The binder covers a largely acidic surface of a bacterial DUF177 domain-containing protein, made up of one helix, the strands beside it and a glutamate-rich loop.

Target sequence, which may be a single domain of the protein: MKLQIDRIINEEKIEIDEVIDFSNVSMPVKIVEPVKIHLNFENLGKREVRVSGEILATLRLTCVVCLEEFDEKLKIEVDETYIPETFIENRKEERPIEELSEFTYKGSYLDTFEIVRDNILEFIPPYPKCPKCASKTEEI

Starting design, a helical minibinder of 93 residues: GFTVEDWTRILDRMLAKLVKLVKKAKSTGNPEERKKIKRKVKEQAREVLERMTGFYRAQFKGNTNGSEREEFKELFKELARRLKEILLEFFRQ

Predicted complex (target, then binder):
Amino acid sequence: MKLQIDRIINEEKIEIDEVIDFSNVSMPVKIVEPVKIHLNFENLGKREVRVSGEILATLRLTCVVCLEEFDEKLKIEVDETYIPETFIENRKEERPIEELSEFTYKGSYLDTFEIVRDNILEFIPPYPKCPKCASKTEEI
Amino acid sequence: GFTVEDWTRILDRMLAKLVKLVKKAKSTGNPEERKKIKRKVKEQAREVLERMTGFYRAQFKGNTNGSEREEFKELFKELARRLKEILLEFFRQ
């Protein structure tokens, strides 16, 4: 879903409550349920946008200890700032480290689907443990 | 499995969050809150290193050829350089 930047600027804040189907999306793990999102898109001025809220996803993972498949529910908190890529592309110098905390967008819209995909991708655990194996590790 | 692009997107995002934590640690005046944020910086940095290790291992086990290997090597060096710069900035405090 593409959310026009001019709409965010005009409305100041847009709230999205949606369910997204990932069944046809290439992901490194299986997403076993539609993804639920609650996101706010806030105008920060200068065509900059804050994206905040949460994403609820269920992943099918393989436990690194027992090798069994299990489903894990993720609640992902989003708090990101998006700026136009043209603000960066016109610079010939390497960006200061302080500017590396913003994300960029091209054109005139934010792709809500890509924002959600990128957040889920980040939160895929690199060494997943099923609840049974994880509780054994945490016992005294 | 994870593509090179997937790993790149993951690591780019994790490094951006690390920068945000370092900036927050610099701007927080309350000593106890700053200590909590510095702990989060160290934890995030460790998570970045673990994910880079996973990236290296996945690429080593995956389909690697000369051109993909060189692209991976250059990407990995850039990610390592960014992490080093962020941590140097953090320790200057």
């Amino acid at each position: 879903m593409k959310l026009q930047i001019d709409r965010i600027i005009n409305e100041e804040k847009i709230e999205i409550d949606e369910v997204i189907d990932f069944s046809n999306v290439s992901m490194p793990v299986k997403i076993v349920e539609p993804v639920k999102i609650h996101l706010n898109f806030e105008n920060l001025g200068k065509r900059e946008v804050r994206v905040s809220g949460e994403i609820l996803a269920t992943l099918r993972l393989t436990c690194v200890v027992c090798l069994e498949e299990f489903d894990e529910k993720l609640k992902i908190e989003v708090d990101e700032t998006y700026i136009p890529e043209t603000f960066i592309e016109n610079r010939k110098e390497e960006r200061p480290i302080e500017e590396l905390s913003e994300f960029t967008y091209k054109g005139s819209y934010l792709d809500t689907f890509e924002i959600v995909r990128d957040n889920i991708l980040e939160f895929i655990p690199p060494y997943p443990k099923c609840p049974k194996c994880a509780s054994k590790t945490e016992e005294i | 499995g994870f593509t090179v692009e997937d790993w790149t997107r993951i690591l780019d995002r994790m490094l951006a969050k690390l920068v945000k934590l370092v900036k927050k640690a610099k701007s927080t005046g309350n000593p106890e809150e700053r200590k909590k944020i510095k702990r989060k910086v160290k934890e995030q940095a460790r998570e970045v290193l673990e994910r880079m290790t996973g990236f290296y291992r996945a690429q080593f086990k995956g389909n690697t050829n000369g051109s993909e290997r060189e692209e991976f090597k250059e990407l990995f060096k850039e990610l390592a350089r960014r992490l080093k710069e962020i941590l140097l900035e953090f320790f200057r405090q």

Binder helix 1 lies against the target helix at R117 to F123, and runs on past the target's E80 and F103 to the loop at I97 to E102. Helix 2 reaches the target near I124 and P126, and helix 3 faces its E94, I97 and E98. All structures here are computed, and each effect on binding is judged from a predicted interface rather than measured.

## Mutant 1: D6I/M14S/K20N

With D6I/M14S/K20N, the binder is expected to bind less tightly. In the starting helix 1, D6 forms a salt bridge with target R117, M14 rests against target E122, and K20 engages the side chain and backbone of target D79. The mutant cannot be placed reliably on the target. Lost charge pairing may contribute, but the substitutions cannot be separated, and the starting design stays.

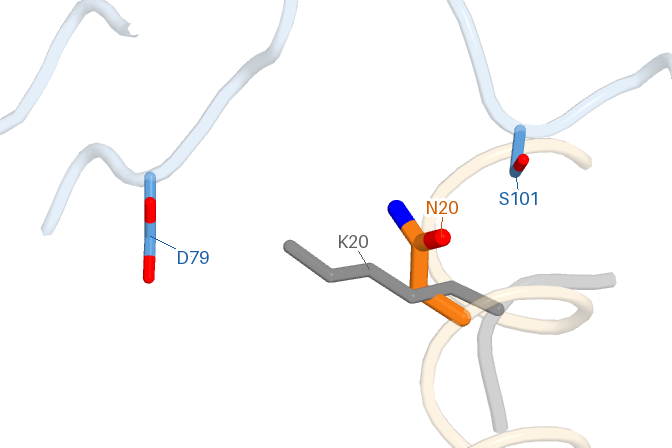
K20N near target D79 and S101, with the old side chain in gray, the new one in orange and target residues in blue. Here and below, any dashes link polar atoms that lie close in one sampled model; some don't hold up in repeat predictions, and the text doesn't count them.

## Mutant 2: E85R

Modelled with the target, E85R appears to be a stronger binder. E85, in helix 3, holds a negative charge close to target E94. Arginine forms a salt bridge there instead, lies against target I97 and hydrogen-bonds to the backbone of target R95. Turning repulsion into attraction is the likely benefit, and this becomes the best design so far.

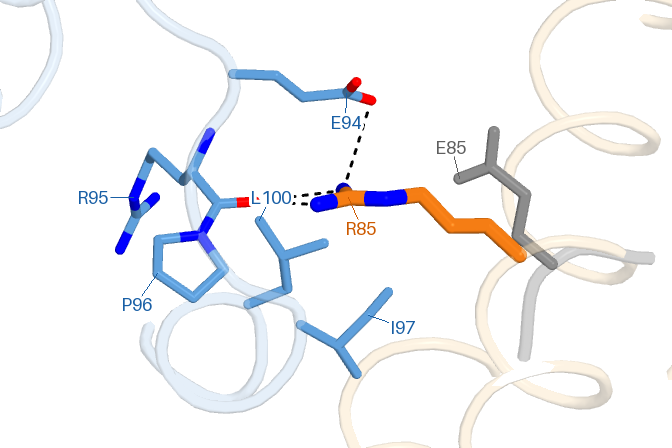
E85R beside target E94, R95 and I97.

## Mutant 3: R82I

R82I is predicted to be neutral for binding. R82, in helix 3, has no lasting target contact in this design, and isoleucine only grazes target L100, so little seems to be lost or gained. The substitution is not kept.

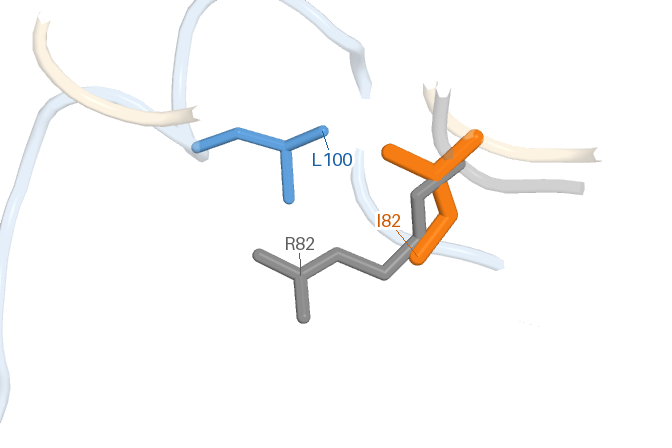
R82I near target L100.

## Mutant 4: I10V

With I10V, binding is expected to be about as tight. The smaller valine touches target L121 and E122 from helix 1 just as isoleucine does, suggesting that the extra methylene adds little. I10 stays.

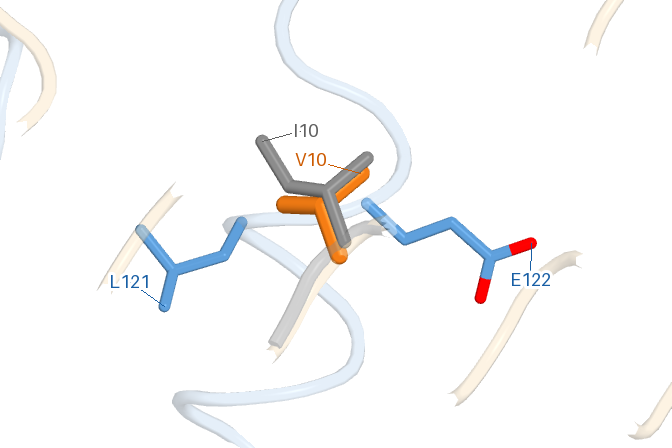
I10V with target L121 and E122.

## Mutant 5: R13Q

The modelled R13Q mutant looks like a much weaker binder. From helix 1, R13 forms salt bridges with target E80 and E122, hydrogen-bonds to target N119 and the D118 backbone, and leans on target F103. Glutamine is shorter and uncharged, and probably cannot serve this acidic cluster. No dependable binding mode emerges, and R13 is retained.

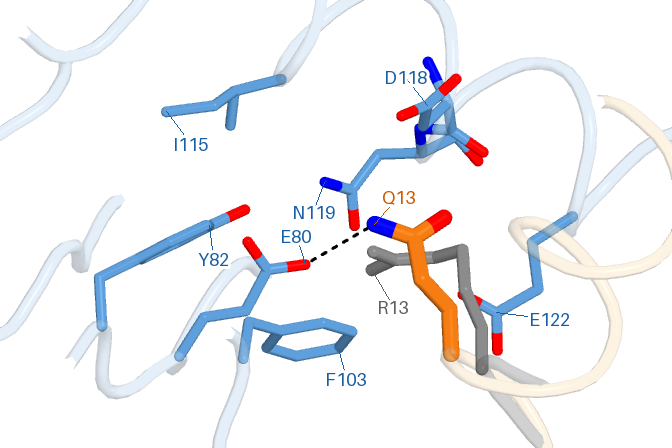
R13Q among target E80, F103, D118, N119 and E122.

## Mutant 6: E89K

E89K is computed to be neutral for binding. In helix 3, lysine keeps the contact with target I97 and replaces a like-charge approach to target E98 with a salt bridge. The contacts do not explain why this reversal brings no gain when E85R does. It is not carried forward.

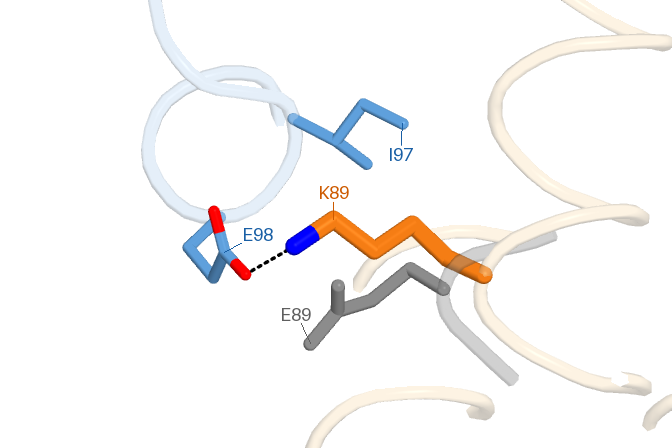
E89K beside target I97 and E98.

## Mutant 7: R9L/A16T/K40A

With R9L/A16T/K40A, the binder is expected to bind far more tightly. In helix 1, R9 pairs with target D118 but also sits near the positive target R117. Leucine lies against target D118 and L121 without that conflict. Further along, threonine keeps the contacts of A16 with target S101 and F103 and adds E102. Position 40, in helix 2, has no stable target contact before or after.

Relieved repulsion and fuller packing are plausible causes, though no substitution is tested alone. All three join E85R in the best design so far. In this model helix 3 also meets the loop differently, with binder R82 and R85 both pairing with target E99.

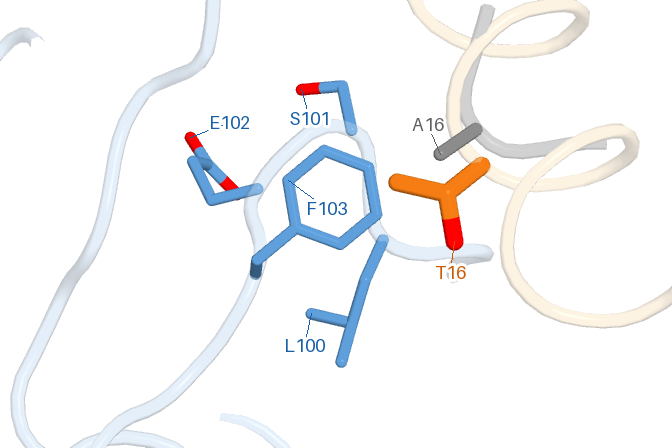
A16T with target S101, E102 and F103.

## Mutant 8: E89F

In the modelled complex, E89F seems no different as a binder. E89 now makes no persistent target contact, while phenylalanine reaches target I97 and E98. Nearby, binder K23 trades its salt bridge to target E98 for a backbone hydrogen bond, so the loop contacts may simply be redistributed. E89 stays.

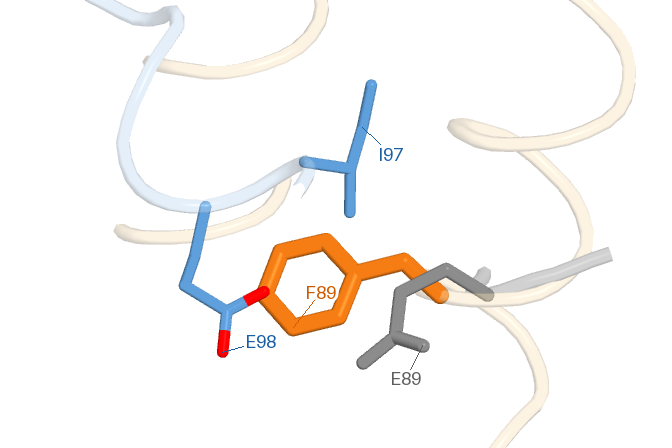
E89F next to target I97 and E98.

## Mutant 9: D6N/M14W/R82V

D6N/M14W/R82V is predicted to be strongly unfavorable for binding. Asparagine gives up the D6 salt bridge to target R117 and only brushes target P28 and L121. Valine loses the R82 salt bridge to target E99, while tryptophan touches target E122 as M14 does. The lost charge pairs may be responsible, but so may the added bulk. None of these is kept.

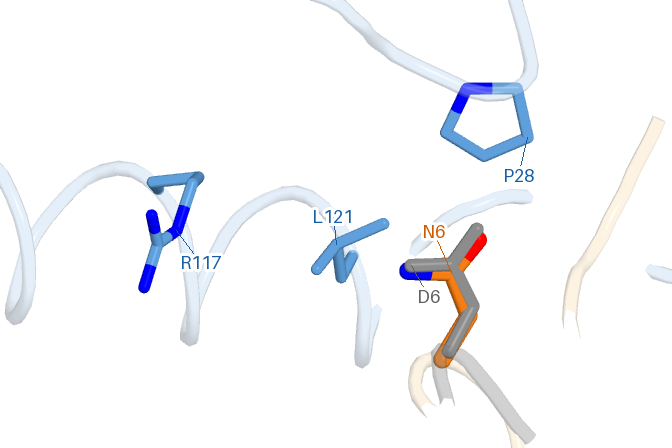
D6N near target P28, R117 and L121.

## Mutant 10: E47R

With E47R, the binder is expected to bind about as tightly. Neither side chain at this helix 2 position holds a target contact. Binder D6 loses its salt bridge to target R117 in this model, which hints that the pair is not essential. E47 remains.

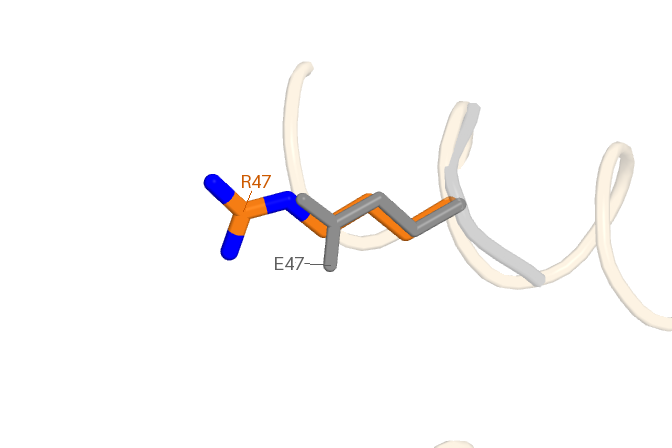
E47R, with no target residue close enough to be drawn.

## Mutant 11: R51T/R57Y/R85S

As modelled, R51T/R57Y/R85S appears to be a weaker binder. From helix 2, R51 hydrogen-bonds to the target backbone at E122 and I124 and rests on P126, all of which threonine loses. R57Y removes only a faint touch on target Y127. Serine at 85 gives up the hold on target I97 and the salt bridge to E99. Positions 51 and 85 are the likelier causes, and the mutant is set aside.

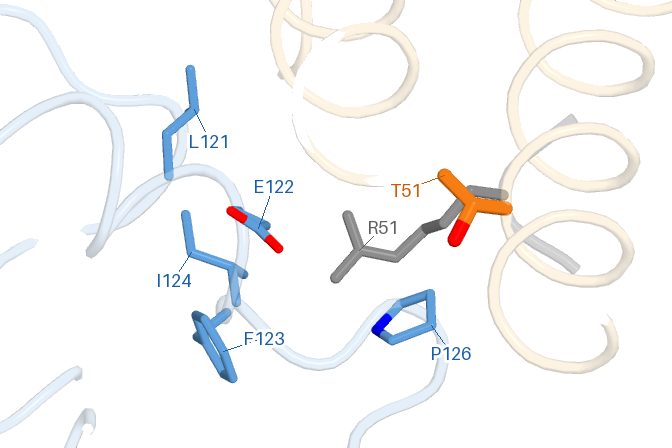
R51T near target E122, I124 and P126.

## Mutant 12: R13E/K23R/R51F

R13E/K23R/R51F is computed to be highly unfavorable for binding. R13E puts a negative charge where arginine pairs with target E80 and E122. K23R preserves the charge facing target E98, and R51F removes the side chain's hydrogen-bond donors. Repulsion at position 13 would fit the R13Q result, but the complex is too uncertain to show new contacts. The best design so far is unchanged.

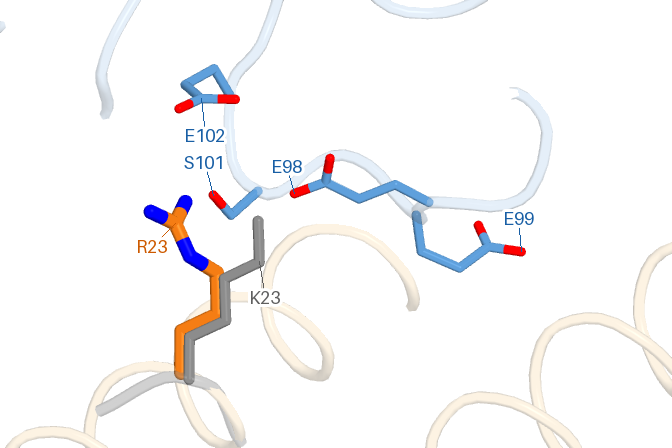
K23R near target E98, E99 and S101, with the mutant laid onto the earlier design's pose.

## Mutant 13: K17H

With K17H, binding is expected to be less tight. K17, in helix 1, lies against target F103 and forms a salt bridge with target E122. Histidine still touches F103 but offers E122 only a hydrogen bond. Being mostly uncharged at neutral pH, it is probably a poorer partner for the carboxylate. K17 stays.

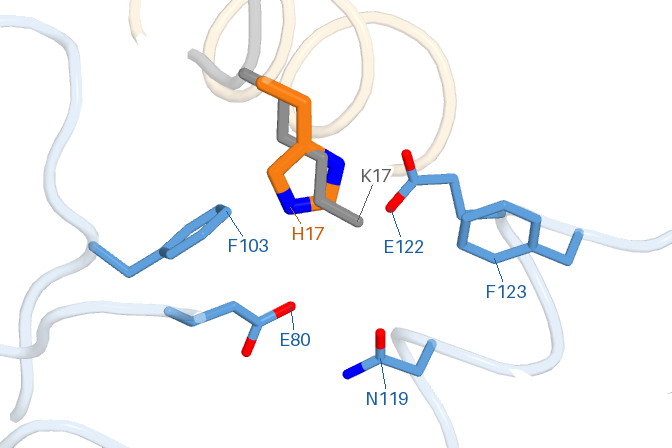
K17H with target F103 and E122.

## Mutant 14: R51W

Modelled on the target, R51W seems a weaker binder. Tryptophan covers target I124 and P126 but loses the hydrogen bonds to the target backbone at E122 and I124. Carbonyls exposed at the end of a helix suit arginine, and packing alone apparently does not compensate. R51 is retained.

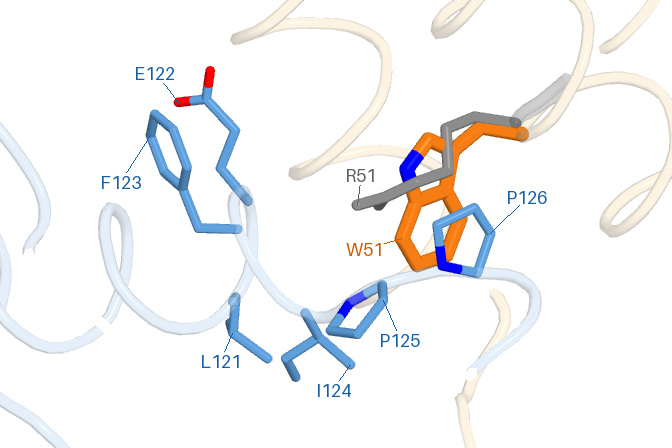
R51W beside target E122, I124 and P126.

## Mutant 15: R13Q

R13Q, now made in the design carrying R9L/A16T/K40A, is again predicted to be very unfavorable for binding. It removes the charge that pairs with target E80 and E122, and the binder's placement becomes unreliable. The gains elsewhere apparently cannot replace R13, which stays.

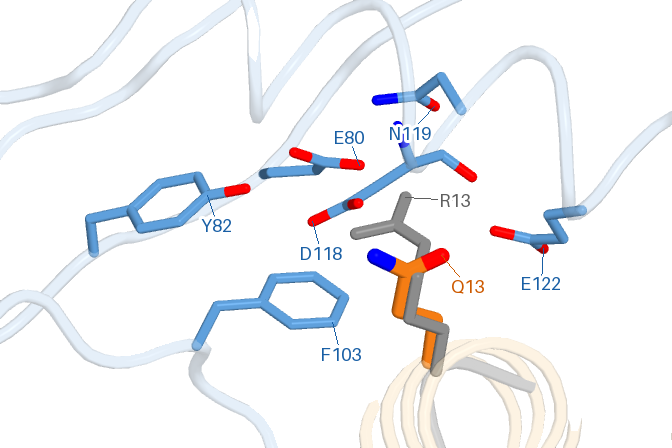
R13Q among target E80, F103, N119 and E122, with the mutant laid onto the earlier design's pose.

## Mutant 16: M14L

With M14L, the binder is expected to bind much as before. Leucine rests against target E122 as methionine does, suggesting that either medium-sized nonpolar side chain serves. Binder R51 loses its hydrogen bond to the target I124 backbone at no evident cost. M14L is not adopted.

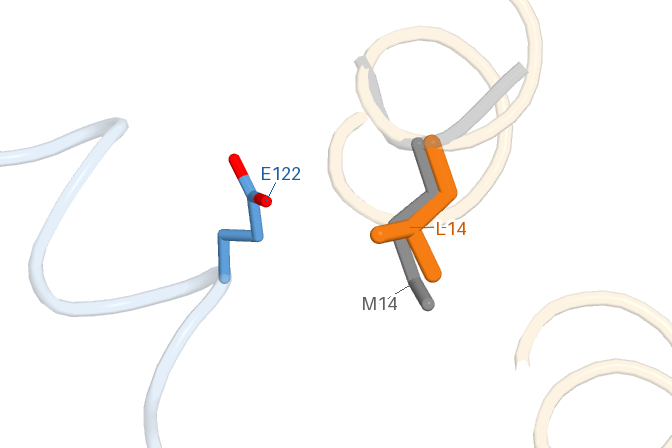
M14L next to target E122.

## Mutant 17: D6E/L9R/K17R

The modelled D6E/L9R/K17R mutant appears to be a far weaker binder. Glutamate at 6 touches target P28 and L121 but no longer pairs with R117. Arginine at 9 regains both the salt bridge to target D118 and the like-charge approach to R117. Arginine at 17 still pairs with target E122, but shifts from F103 to F123. Renewed repulsion at 9 may contribute, though its share is unknown. All three are dropped.

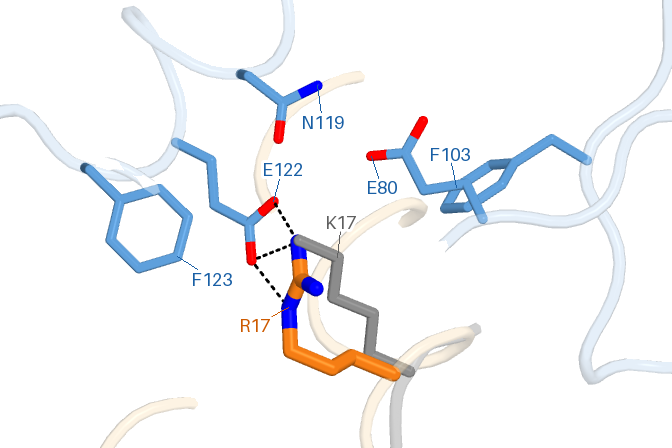
K17R among target F103, E122 and F123.

## Mutant 18: D6N/L9R/R57L

D6N/L9R/R57L is predicted to be unfavorable for binding. Asparagine at 6 loses the salt bridge to target R117, and leucine at 57 loses a marginal contact with target Y127. Arginine at 9 pairs with target E114 and D118, yet again sits near R117. Removing a negative charge and adding a positive one beside that target arginine may outweigh the new pairs. The mutant is not kept.

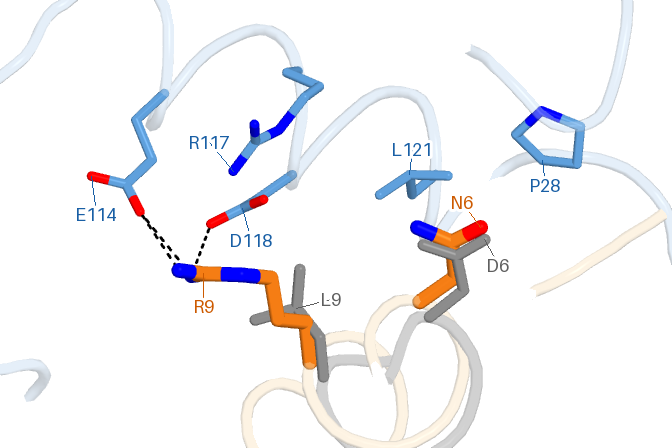
L9R and D6N with target E114, R117, D118 and L121.

## Mutant 19: R82H

With R82H, the binder is expected to bind less tightly. R82 forms a salt bridge with target E99, whereas the shorter histidine makes no consistent target contact. This fits the neutral result for R82I, made before R82 had that partner: the value of the arginine seems to depend on the surrounding design. R82 stays.

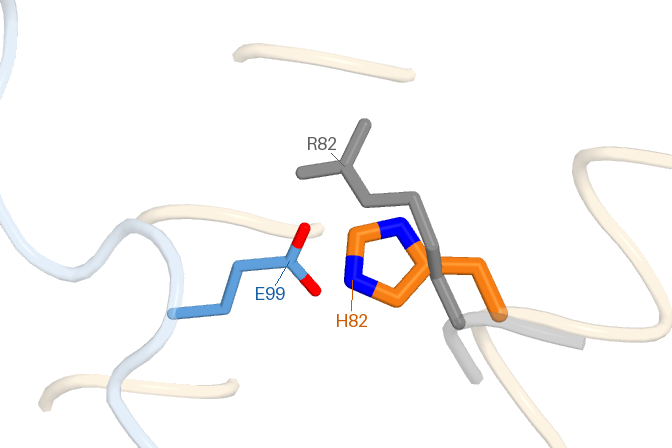
R82H near target E99.

## The best design overall

The best design is mutant 7, which carries R9L/A16T/K40A/E85R. Its interface is modelled with confidence, and it is predicted to bind far more tightly than the starting design.

Final sequence: GFTVEDWTLILDRMLTKLVKLVKKAKSTGNPEERKKIKRAVKEQAREVLERMTGFYRAQFKGNTNGSEREEFKELFKELARRLKRILLEFFRQ

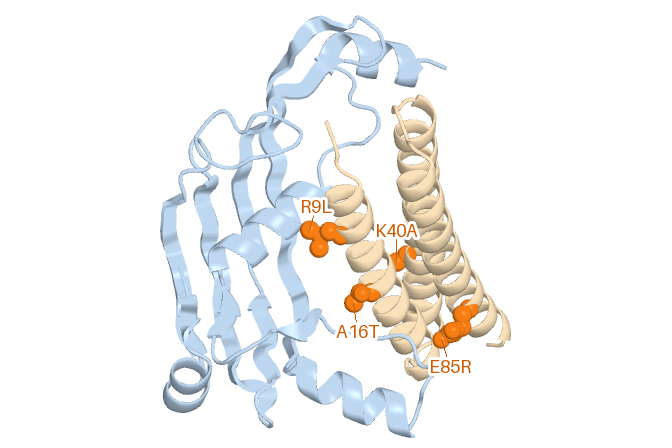
The whole final complex, with the target in pale blue, the binder in pale orange and the R9L/A16T/K40A/E85R side chains as orange spheres.

## What this target wants from a binder

The predictions favor long, positive side chains facing the target's acidic groups, with helix 1 carrying most of the interface. The clearest case is binder R13 between target E80 and E122, supported by binder K17 on E122. In helix 2, they favor R51 donating hydrogen bonds to the target backbone. In helix 3, they favor arginine at 85 against the acidic loop, and at 82 once it reaches target E99.

Near target R117 and L121, the favored design has aspartate at binder position 6 and leucine at 9, and isoleucine or valine seems to serve at 10. Methionine or leucine suits position 14, and threonine at 16 fits against target S101 to F103. The evidence for positions 6, 9 and 16 comes only from combined substitutions.

The predictions argue against neutralizing or reversing the charge at 13, histidine at 17 or 82, glutamate at 85, trading the hydrogen bonds at 51 for aromatic bulk, and probably arginine at 9. An added contact is not enough in itself, since neither a salt bridge nor aromatic packing at 89 improves predicted binding.